Minibinder variants against a Paraburkholderia DUF3757 protein

The site on this DUF3757 domain-containing protein from Paraburkholderia poses a mixed chemical problem. Its strands expose aliphatic side chains beside polar ones, and the surrounding loops present prolines, charges and open backbone groups. A binder has to cover the nonpolar surface while compensating the polar groups it takes away from water.

Target sequence: MKKSLFVLTLALGASYHVSAATFEGCPMRGEIKMAGSVYTATASDNEGIWLGIVKGPDEGSIKEFSSATFYPAQLDNAGTGQPALVKCSYELSRGGYVNLQYIPRSPLPALDLRDLNQWRRKNGPYNPDYYECTDPAAWRCRFLVVRPS

Starting minibinder, 88 residues: MKKVKNFRLSDEAFKKMINYTIMAFKLYLKKEKKMGKPKLSLKEKVKISKETSAEMKKEIENDPELTQDEKDQMIYFIKKTLQLKADN

In silico complex, binder last:
Amino acid sequence: MKKSLFVLTLALGASYHVSAATFEGCPMRGEIKMAGSVYTATASDNEGIWLGIVKGPDEGSIKEFSSATFYPAQLDNAGTGQPALVKCSYELSRGGYVNLQYIPRSPLPALDLRDLNQWRRKNGPYNPDYYECTDPAAWRCRFLVVRPS
Amino acid sequence: MKKVKNFRLSDEAFKKMINYTIMAFKLYLKKEKKMGKPKLSLKEKVKISKETSAEMKKEIENDPELTQDEKDQMIYFIKKTLQLKADN
């Protein structure tokens, strides 16, 4: 059991880590911890965190995943401008919503959509395009995180 | 235009970035509530975002436990995150 588990874990970790790129997805409901108005979940392989904060008093536990939003980077050739950002929206037990934003450990990573079949392009009023994923399974709203060397 | 270095934060620096981001979001929400309106215009949200970013820059620049490269990266990321929050 330990030998088989180590081999499986090592192979999965090595495959994603060696490319300096990993898949990340919206956290599952059970992975989200609540402390007061703050909601957190550890991202894959401890290379980031999901973080959301609500305005008012305790608005309850996570009820269900609603959607994810991907804002592509708006960088020029010099790498200035808006980095890519991702948020995951969840309905709360008392009827509100919380947005958990992806906070990478390398704060200016290249984020890319790996599974575009789950993401639909939308037009923003003040930004060009953004993408939305409304898959009922949060983990299927996933993206590629490319870390610096 | 200046380019902020992008590098993997140490365990200690990453914990600090998480805490500064929490502080930034709470400060933004406090300023939003102080406006006394149920909904703010984009111009008002941008103003609060800029104020919050400036205050967070001051807090981070005064942290003696961070290198300047760490400070620059955190300040830039938090500024952009607050801009996204204001645009929504």

All structures and changes in binding described here are computed, not measured. Each design is made from the baseline, the best sequence so far, and compared with it. Edited residues always belong to the binder.

Design 1 makes the edit Asp11→Phe in helix 1, where the aspartate forms a salt bridge with target Arg105. The modelled interface deteriorates sharply, and the binder can no longer be placed reliably on the target. The likely cause is the loss of a charge partner for the arginine, perhaps compounded by a bulky ring in a polar spot. Asp11 stays.

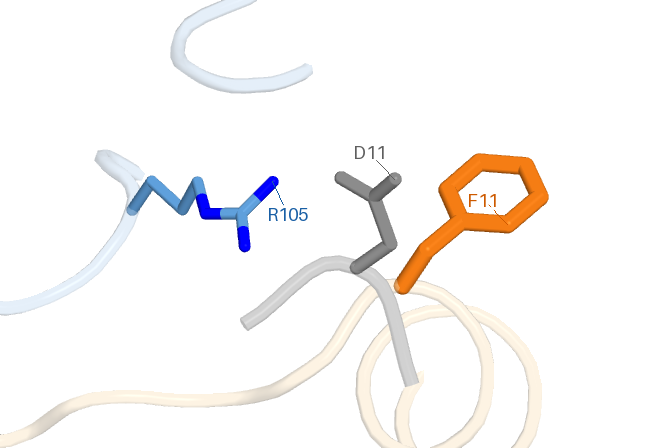
Asp11→Phe beside target Arg105, with the old side chain in gray, the new one in orange and target residues in blue. The close-ups each come from a single predicted structure, whose polar contacts are dashed; a bond that most other predictions lack is treated as absent in the text.

Design 2 combines Ile18→Leu in helix 1 with Gln73→Lys and Leu84→Val in helix 3. Ile18 touches target Ile49, Gln73 lies against target Pro107, and Leu84 meets target Tyr71 and Leu85. Predicted affinity is much lower, and the set is dropped. Leu18 and Lys73 keep the old partners, with Leu18 also reaching target Ile103, but Val84 makes no lasting contact and binder Phe77 leaves target Pro107. Looser packing along helix 3 may be responsible, though no single edit can be blamed.

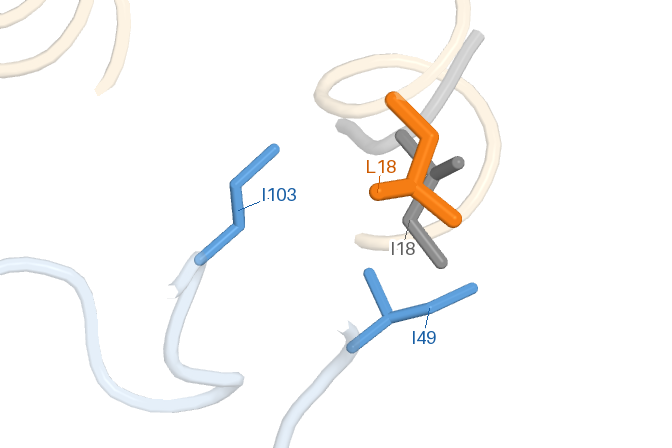
Ile18→Leu with target Ile49 and Ile103.

Design 3 carries Leu9→Glu, Phe14→Arg and Leu29→Val. Leu9, in the loop before helix 1, hydrogen-bonds through its backbone to target Arg105 and rests against that residue and Pro107. In helix 1, Phe14 covers target Gly48, Ile49, Pro104 and Arg105, while Leu29 touches target Lys55. The combination is predicted to be severely damaging and is discarded. No dependable binding mode emerges, plausibly because two nonpolar contact residues become charges that are costly to bury.

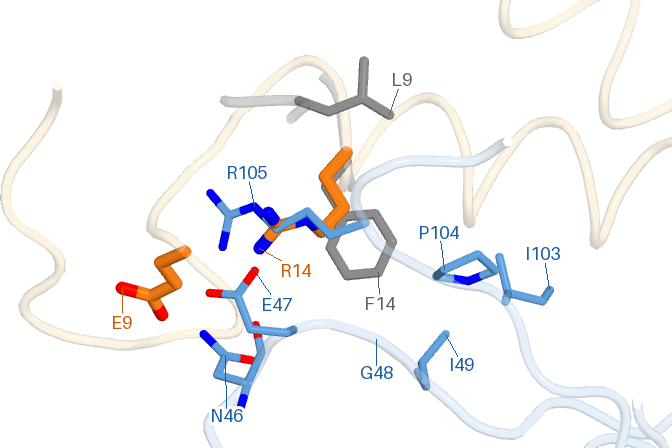
Phe14→Arg and Leu9→Glu laid onto the earlier design's pose, near target Glu47, Gly48, Ile49, Pro104 and Arg105.

Design 4 pairs Asn6→Glu with Asp11→Leu. Asn6, in the binder's N-terminal loop, touches target Leu108 and hydrogen-bonds to its backbone, and Asp11 pairs with target Arg105. Predicted affinity is lower, so neither edit is kept. Glu6 only grazes target Pro148, and Leu11 scarcely reaches the arginine. Both lost polar interactions probably contribute. This milder outcome also suggests that the missing salt bridge is not the whole explanation for design 1.

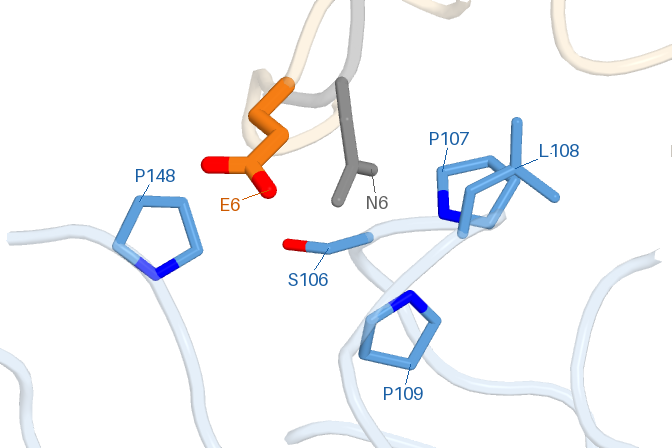
Asn6→Glu with target Ser106, Pro107, Leu108, Pro109 and Pro148.

Design 5 is Phe7→Tyr, at a loop residue that only brushes target Arg105, Ser106, Pro107 and Pro148. The edit is predicted to be tolerated, without displacing the baseline. Tyrosine stays just as marginal against the first three, so its hydroxyl seems to find little to do.

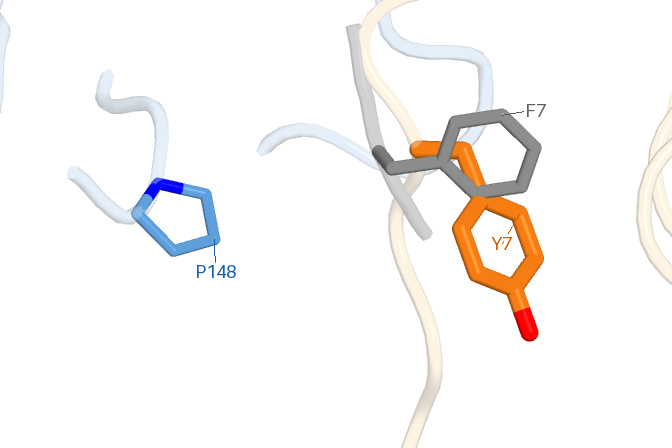
Phe7→Tyr with target Pro148.

Design 6 makes the single edit Leu9→Val, at the residue that lies against target Arg105 and Pro107 and bonds to the arginine through its backbone. The modelled interface deteriorates greatly, and leucine stays. Val9 retains a hydrogen bond to the arginine but loses the backbone-to-backbone pairing and the packing. Binder Phe77 and Lys80 also part from target Pro104 and Pro83, respectively. A shorter, β-branched side chain apparently fails to seat this loop, with effects reaching helix 3.

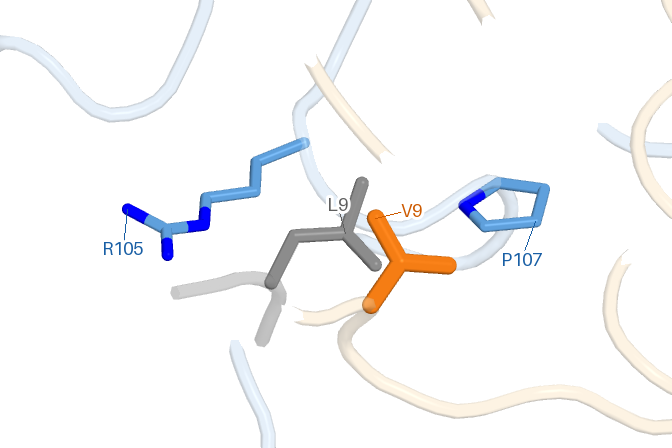
Leu9→Val with target Arg105 and Pro107.

Design 7 introduces Asn88→Glu at the C-terminus, where asparagine makes only glancing contact with target Tyr71 and Lys87. Predicted affinity is higher. Glu88 settles against target Asn99 and hydrogen-bonds to it. The longer side chain probably supplies the needed reach, and its negative charge should suit the nearby lysine. Glu88 enters the baseline.

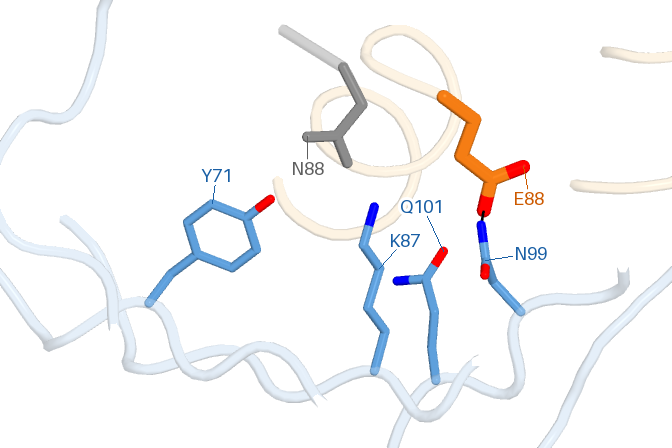
Asn88→Glu with target Tyr71, Lys87, Asn99 and Gln101.

Design 8 has Leu84→Tyr. In the new baseline this leucine contacts target Tyr71, Leu85 and Lys87. Predicted affinity is essentially unchanged, and the edit is not carried forward. Tyr84 keeps the first two partners and hydrogen-bonds to target Gln82 and, through its backbone, to target Lys87. Binder Phe77 meanwhile loses target Leu85. That loss, or the cost of desolvating polar groups, may cancel the new bonds.

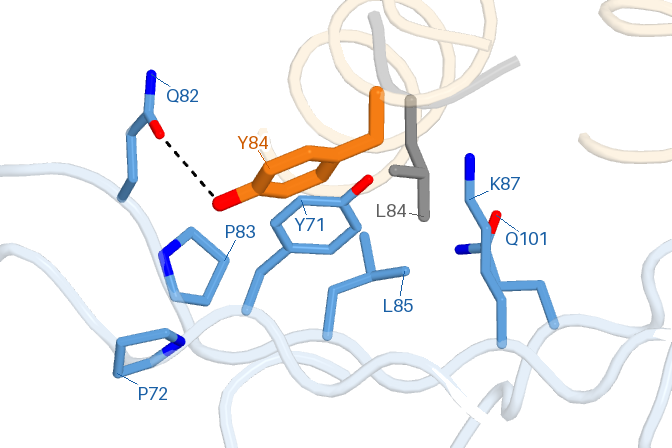
Leu84→Tyr among target Tyr71, Gln82, Leu85 and Lys87.

Design 9 brings together Phe7→Ile, Leu29→Tyr and Asp87→Phe. Phe7 skims target residues Arg105 to Pro107, Leu29 lies along target Ile53, Val54 and Lys55, and Asp87 in helix 3 has no consistent partner. The modelled interface improves, and all three edits join the baseline. Tyr29 preserves the packing and adds a hydrogen bond to the backbone of target Ile53, Phe87 meets target Tyr126, and Ile7 remains peripheral. Either the new bond or the aromatic contact could explain the gain.

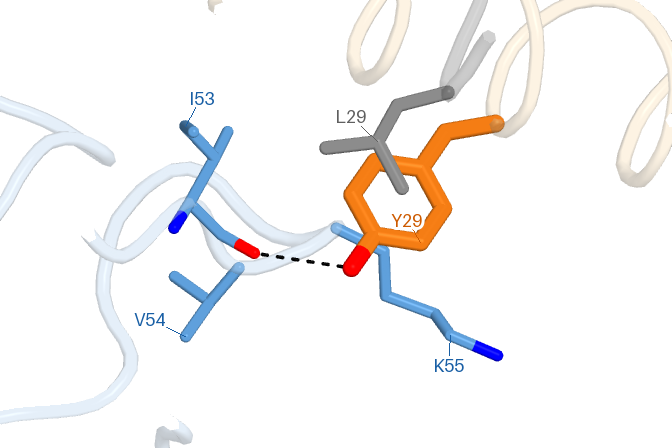
Leu29→Tyr with target Ile53, Val54 and Lys55.

Design 10 is Leu84→Thr, replacing a side chain that sits against target Tyr71 and Leu85. The modelled interface holds level, and the baseline stands. Threonine keeps both contacts and hydrogen-bonds to target Lys87, which may offset its smaller nonpolar surface. Since threonine is about the size of valine, a small residue here is unlikely to explain design 2 by itself.

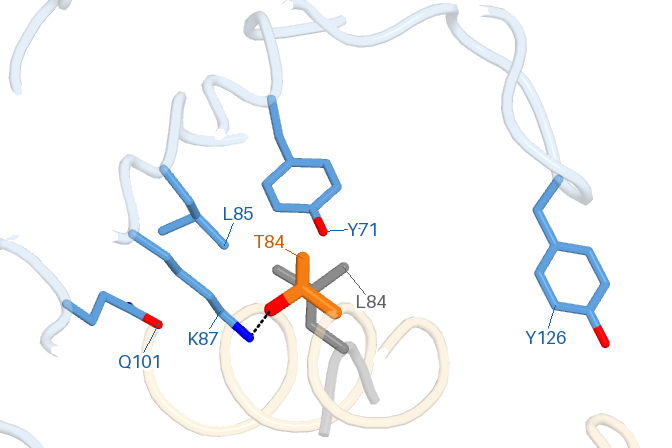
Leu84→Thr with target Tyr71, Leu85 and Lys87.

Design 11 contains Leu9→Glu, Glu32→Asp and Glu88→Leu. Leu9 engages target Arg105 and Pro107, and Glu32 in helix 1 forms a salt bridge with target Lys55. Glu88 now pairs with target Lys87 as well as bonding to target Asn99. Together the edits are predicted to be damaging, and none is retained. Asp32 preserves its salt bridge, but Glu9 and Leu88 lack stable contacts. The binder shifts, and its Val4 and Asn6 come away from target Leu108. Weakened attachment at both ends of the chain is a reasonable reading.

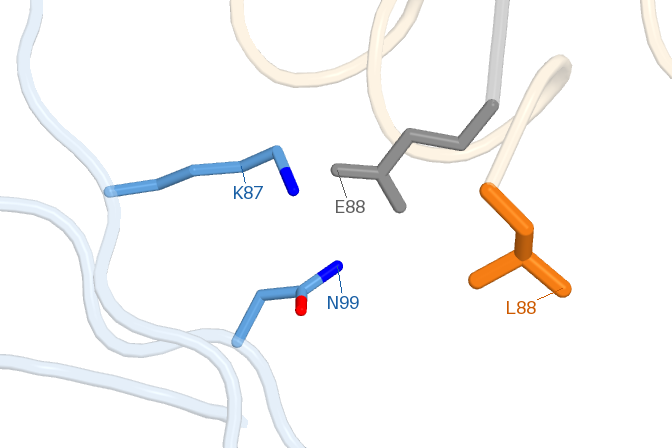
Glu88→Leu with target Lys87 and Asn99.

Design 12, Phe87→Val, removes the ring that leans on target Tyr126. Predicted affinity stays about the same, and Phe87 remains in the baseline. Valine has only a faint contact with target Asn127. The aromatic contact therefore seems dispensable, which points toward binder Tyr29 in design 9 without isolating it.

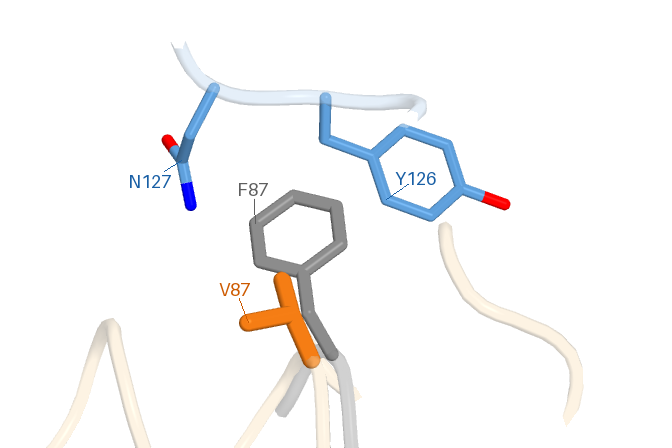
Phe87→Val with target Tyr126 and Asn127.

Design 13 applies Met1→Asn, Thr21→Trp and Gln73→Phe. Met1 has no regular partner in this baseline, Thr21 in helix 1 touches target Leu51 and Ile103, and Gln73 touches target Pro107. The set is predicted to be tolerated but is not adopted. Asn1 remains free, Trp21 extends to target Gly52 and Ile53, and Phe73 adds target Arg105 and Ser106. However, binder Leu9 and Met17 lose target Pro107, and binder Phe14 loses target Pro104. The large rings appear to trade existing contacts for new ones.

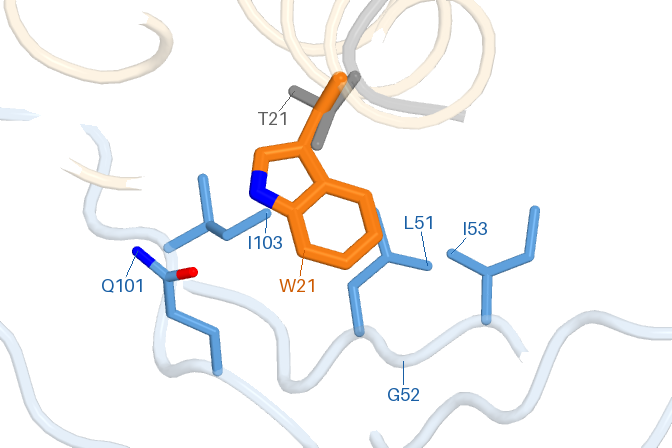
Thr21→Trp with target Leu51, Gly52, Ile53 and Ile103.

Design 14 consists of Thr21→Ile, Lys85→Met and Phe87→Asp. Thr21 rests on target Leu51 and Ile103, Lys85 in helix 3 makes no sustained contact, and Phe87 meets target Tyr126. There is no appreciable change in predicted affinity, so the baseline persists. Ile21 and Asp87 keep their predecessors' partners, and Met85 stays disengaged. Unless opposing effects cancel, these positions accept quite different chemistry.

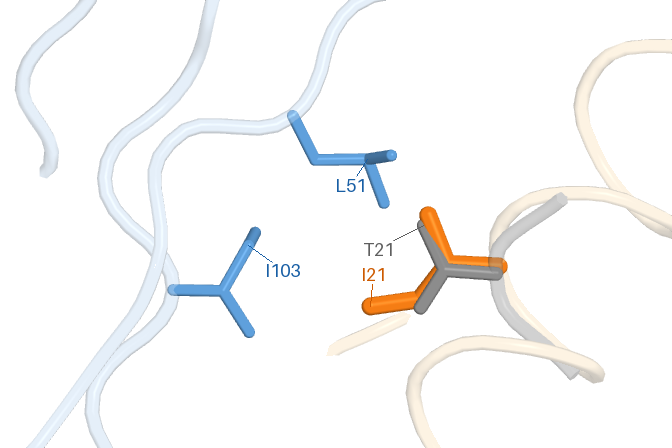
Thr21→Ile with target Leu51 and Ile103.

Design 15 combines Asn6→Phe, Ile22→Glu and Lys80→Val. Asn6 hydrogen-bonds to target Ser106 and the backbone of target Leu108. Ile22 in helix 1 covers target Val38, Leu51 and Ile53, and Lys80 in helix 3 lies against target Gln82 and Pro83. The modelled interface deteriorates, and the edits are set aside. Phe6 touches target Pro83, Pro107 and Leu108 without the hydrogen bonds, Glu22 loses target Leu51, and Val80 exchanges target Pro83 for Leu85. Binder Leu9 also loses its packing. A carboxylate on an aliphatic patch and a disturbed loop are both plausible costs.

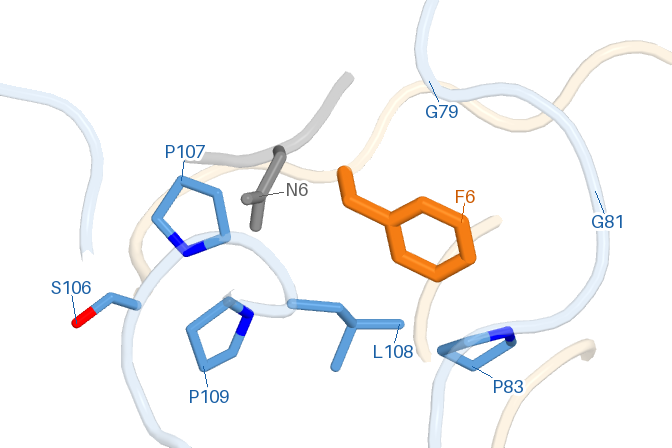
Asn6→Phe with target Pro83, Ser106, Pro107 and Leu108.

Design 16 makes the edit Leu9→Trp, opposite the leucine's target partners Arg105 and Pro107. The modelled interface is about as favorable as before, and leucine is retained. Trp9 maintains the backbone hydrogen bonds and the packing, while binder Phe14 and Met17 lose target Pro104 and Pro107, respectively. There seems to be room for a large ring, though at some expense to its neighbors.

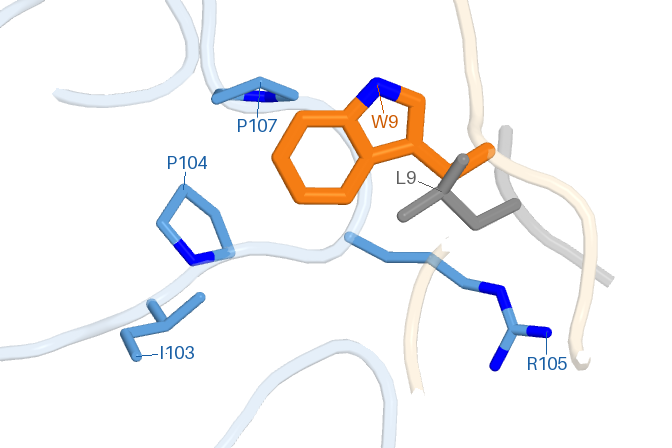
Leu9→Trp with target Ile103, Pro104, Arg105 and Pro107.

Design 17 pairs Leu9→Phe with Tyr76→Leu. Leu9 contacts target Arg105 and Pro107, and Tyr76 in helix 3 lies against target Pro83 and Leu108. The pair is predicted to be advantageous and is carried forward. Both new residues keep the old interactions, including the backbone bonds at position 9. Binder Lys80 gains target Leu85, while binder Phe14 and Met17 lose the same proline contacts as in design 16. These contacts do not clearly explain the gain, and neither edit can be credited alone.

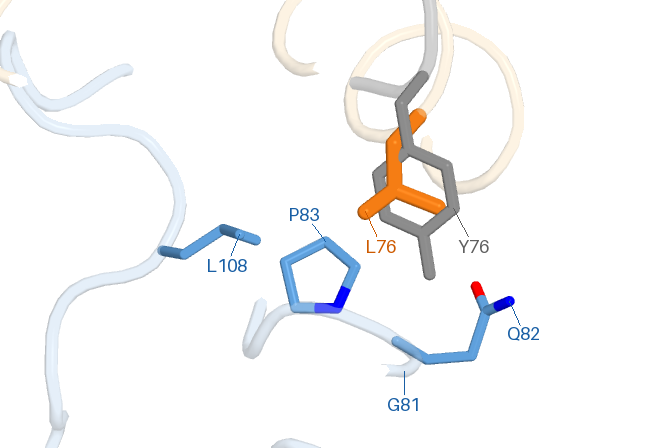
Tyr76→Leu with target Gly81, Gln82, Pro83 and Leu108.

Design 17 is the best overall, with a confidently modelled interface and much higher predicted affinity than the start. It carries Phe7→Ile, Leu9→Phe, Leu29→Tyr, Tyr76→Leu, Asp87→Phe and Asn88→Glu.

Final sequence: MKKVKNIRFSDEAFKKMINYTIMAFKLYYKKEKKMGKPKLSLKEKVKISKETSAEMKKEIENDPELTQDEKDQMILFIKKTLQLKAFE

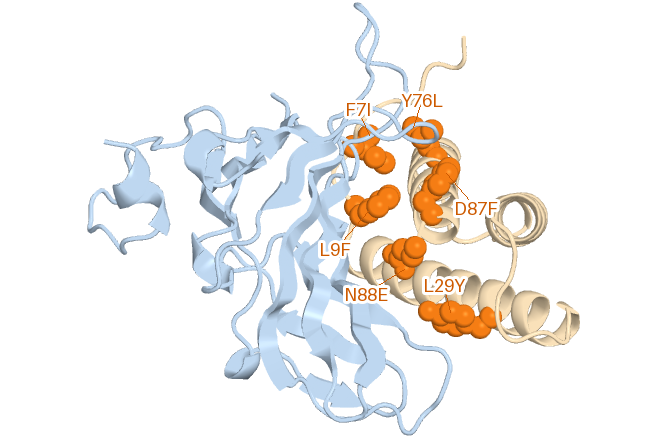
The whole final complex, with the target in pale blue, the binder in pale orange and side chains that differ from the start as orange spheres.

The predictions favor a binder whose N-terminal loop stays fastened to the target stretch from Arg105 to Leu108. Binder position 9 suits leucine or an aromatic residue that supports both packing and backbone pairing. Beside it, Asn6 supplies a hydrogen bond to the target backbone and Asp11 a countercharge for target Arg105.

Across the strands, the favored designs keep binder Phe14, Ile18, Ile22, Phe25 and Phe77 as a nonpolar face against target Ile49, Leu51, Ile53 and Ile103, although none of these is varied alone. Leucine at binder position 76 covers target Pro83 and Leu108. At the edges, the predictions favor matched polar groups: glutamate at 88 for target Asn99 and Lys87, an acid at 32 for target Lys55, and probably tyrosine at 29 for the backbone of target Ile53. Binder positions 7, 21 and 87 appear permissive, and 84 accepts leucine, tyrosine or threonine, all of which reach target Tyr71 and Leu85.

The clearest things to avoid in the binder are valine at 9 and phenylalanine at 11. Combined edits also argue, less directly, against charges at 9, 14 or 22 and against giving up the hydrogen bonding of Asn6. Added bulk brings no predicted benefit in the designs where its new contacts merely displace old ones.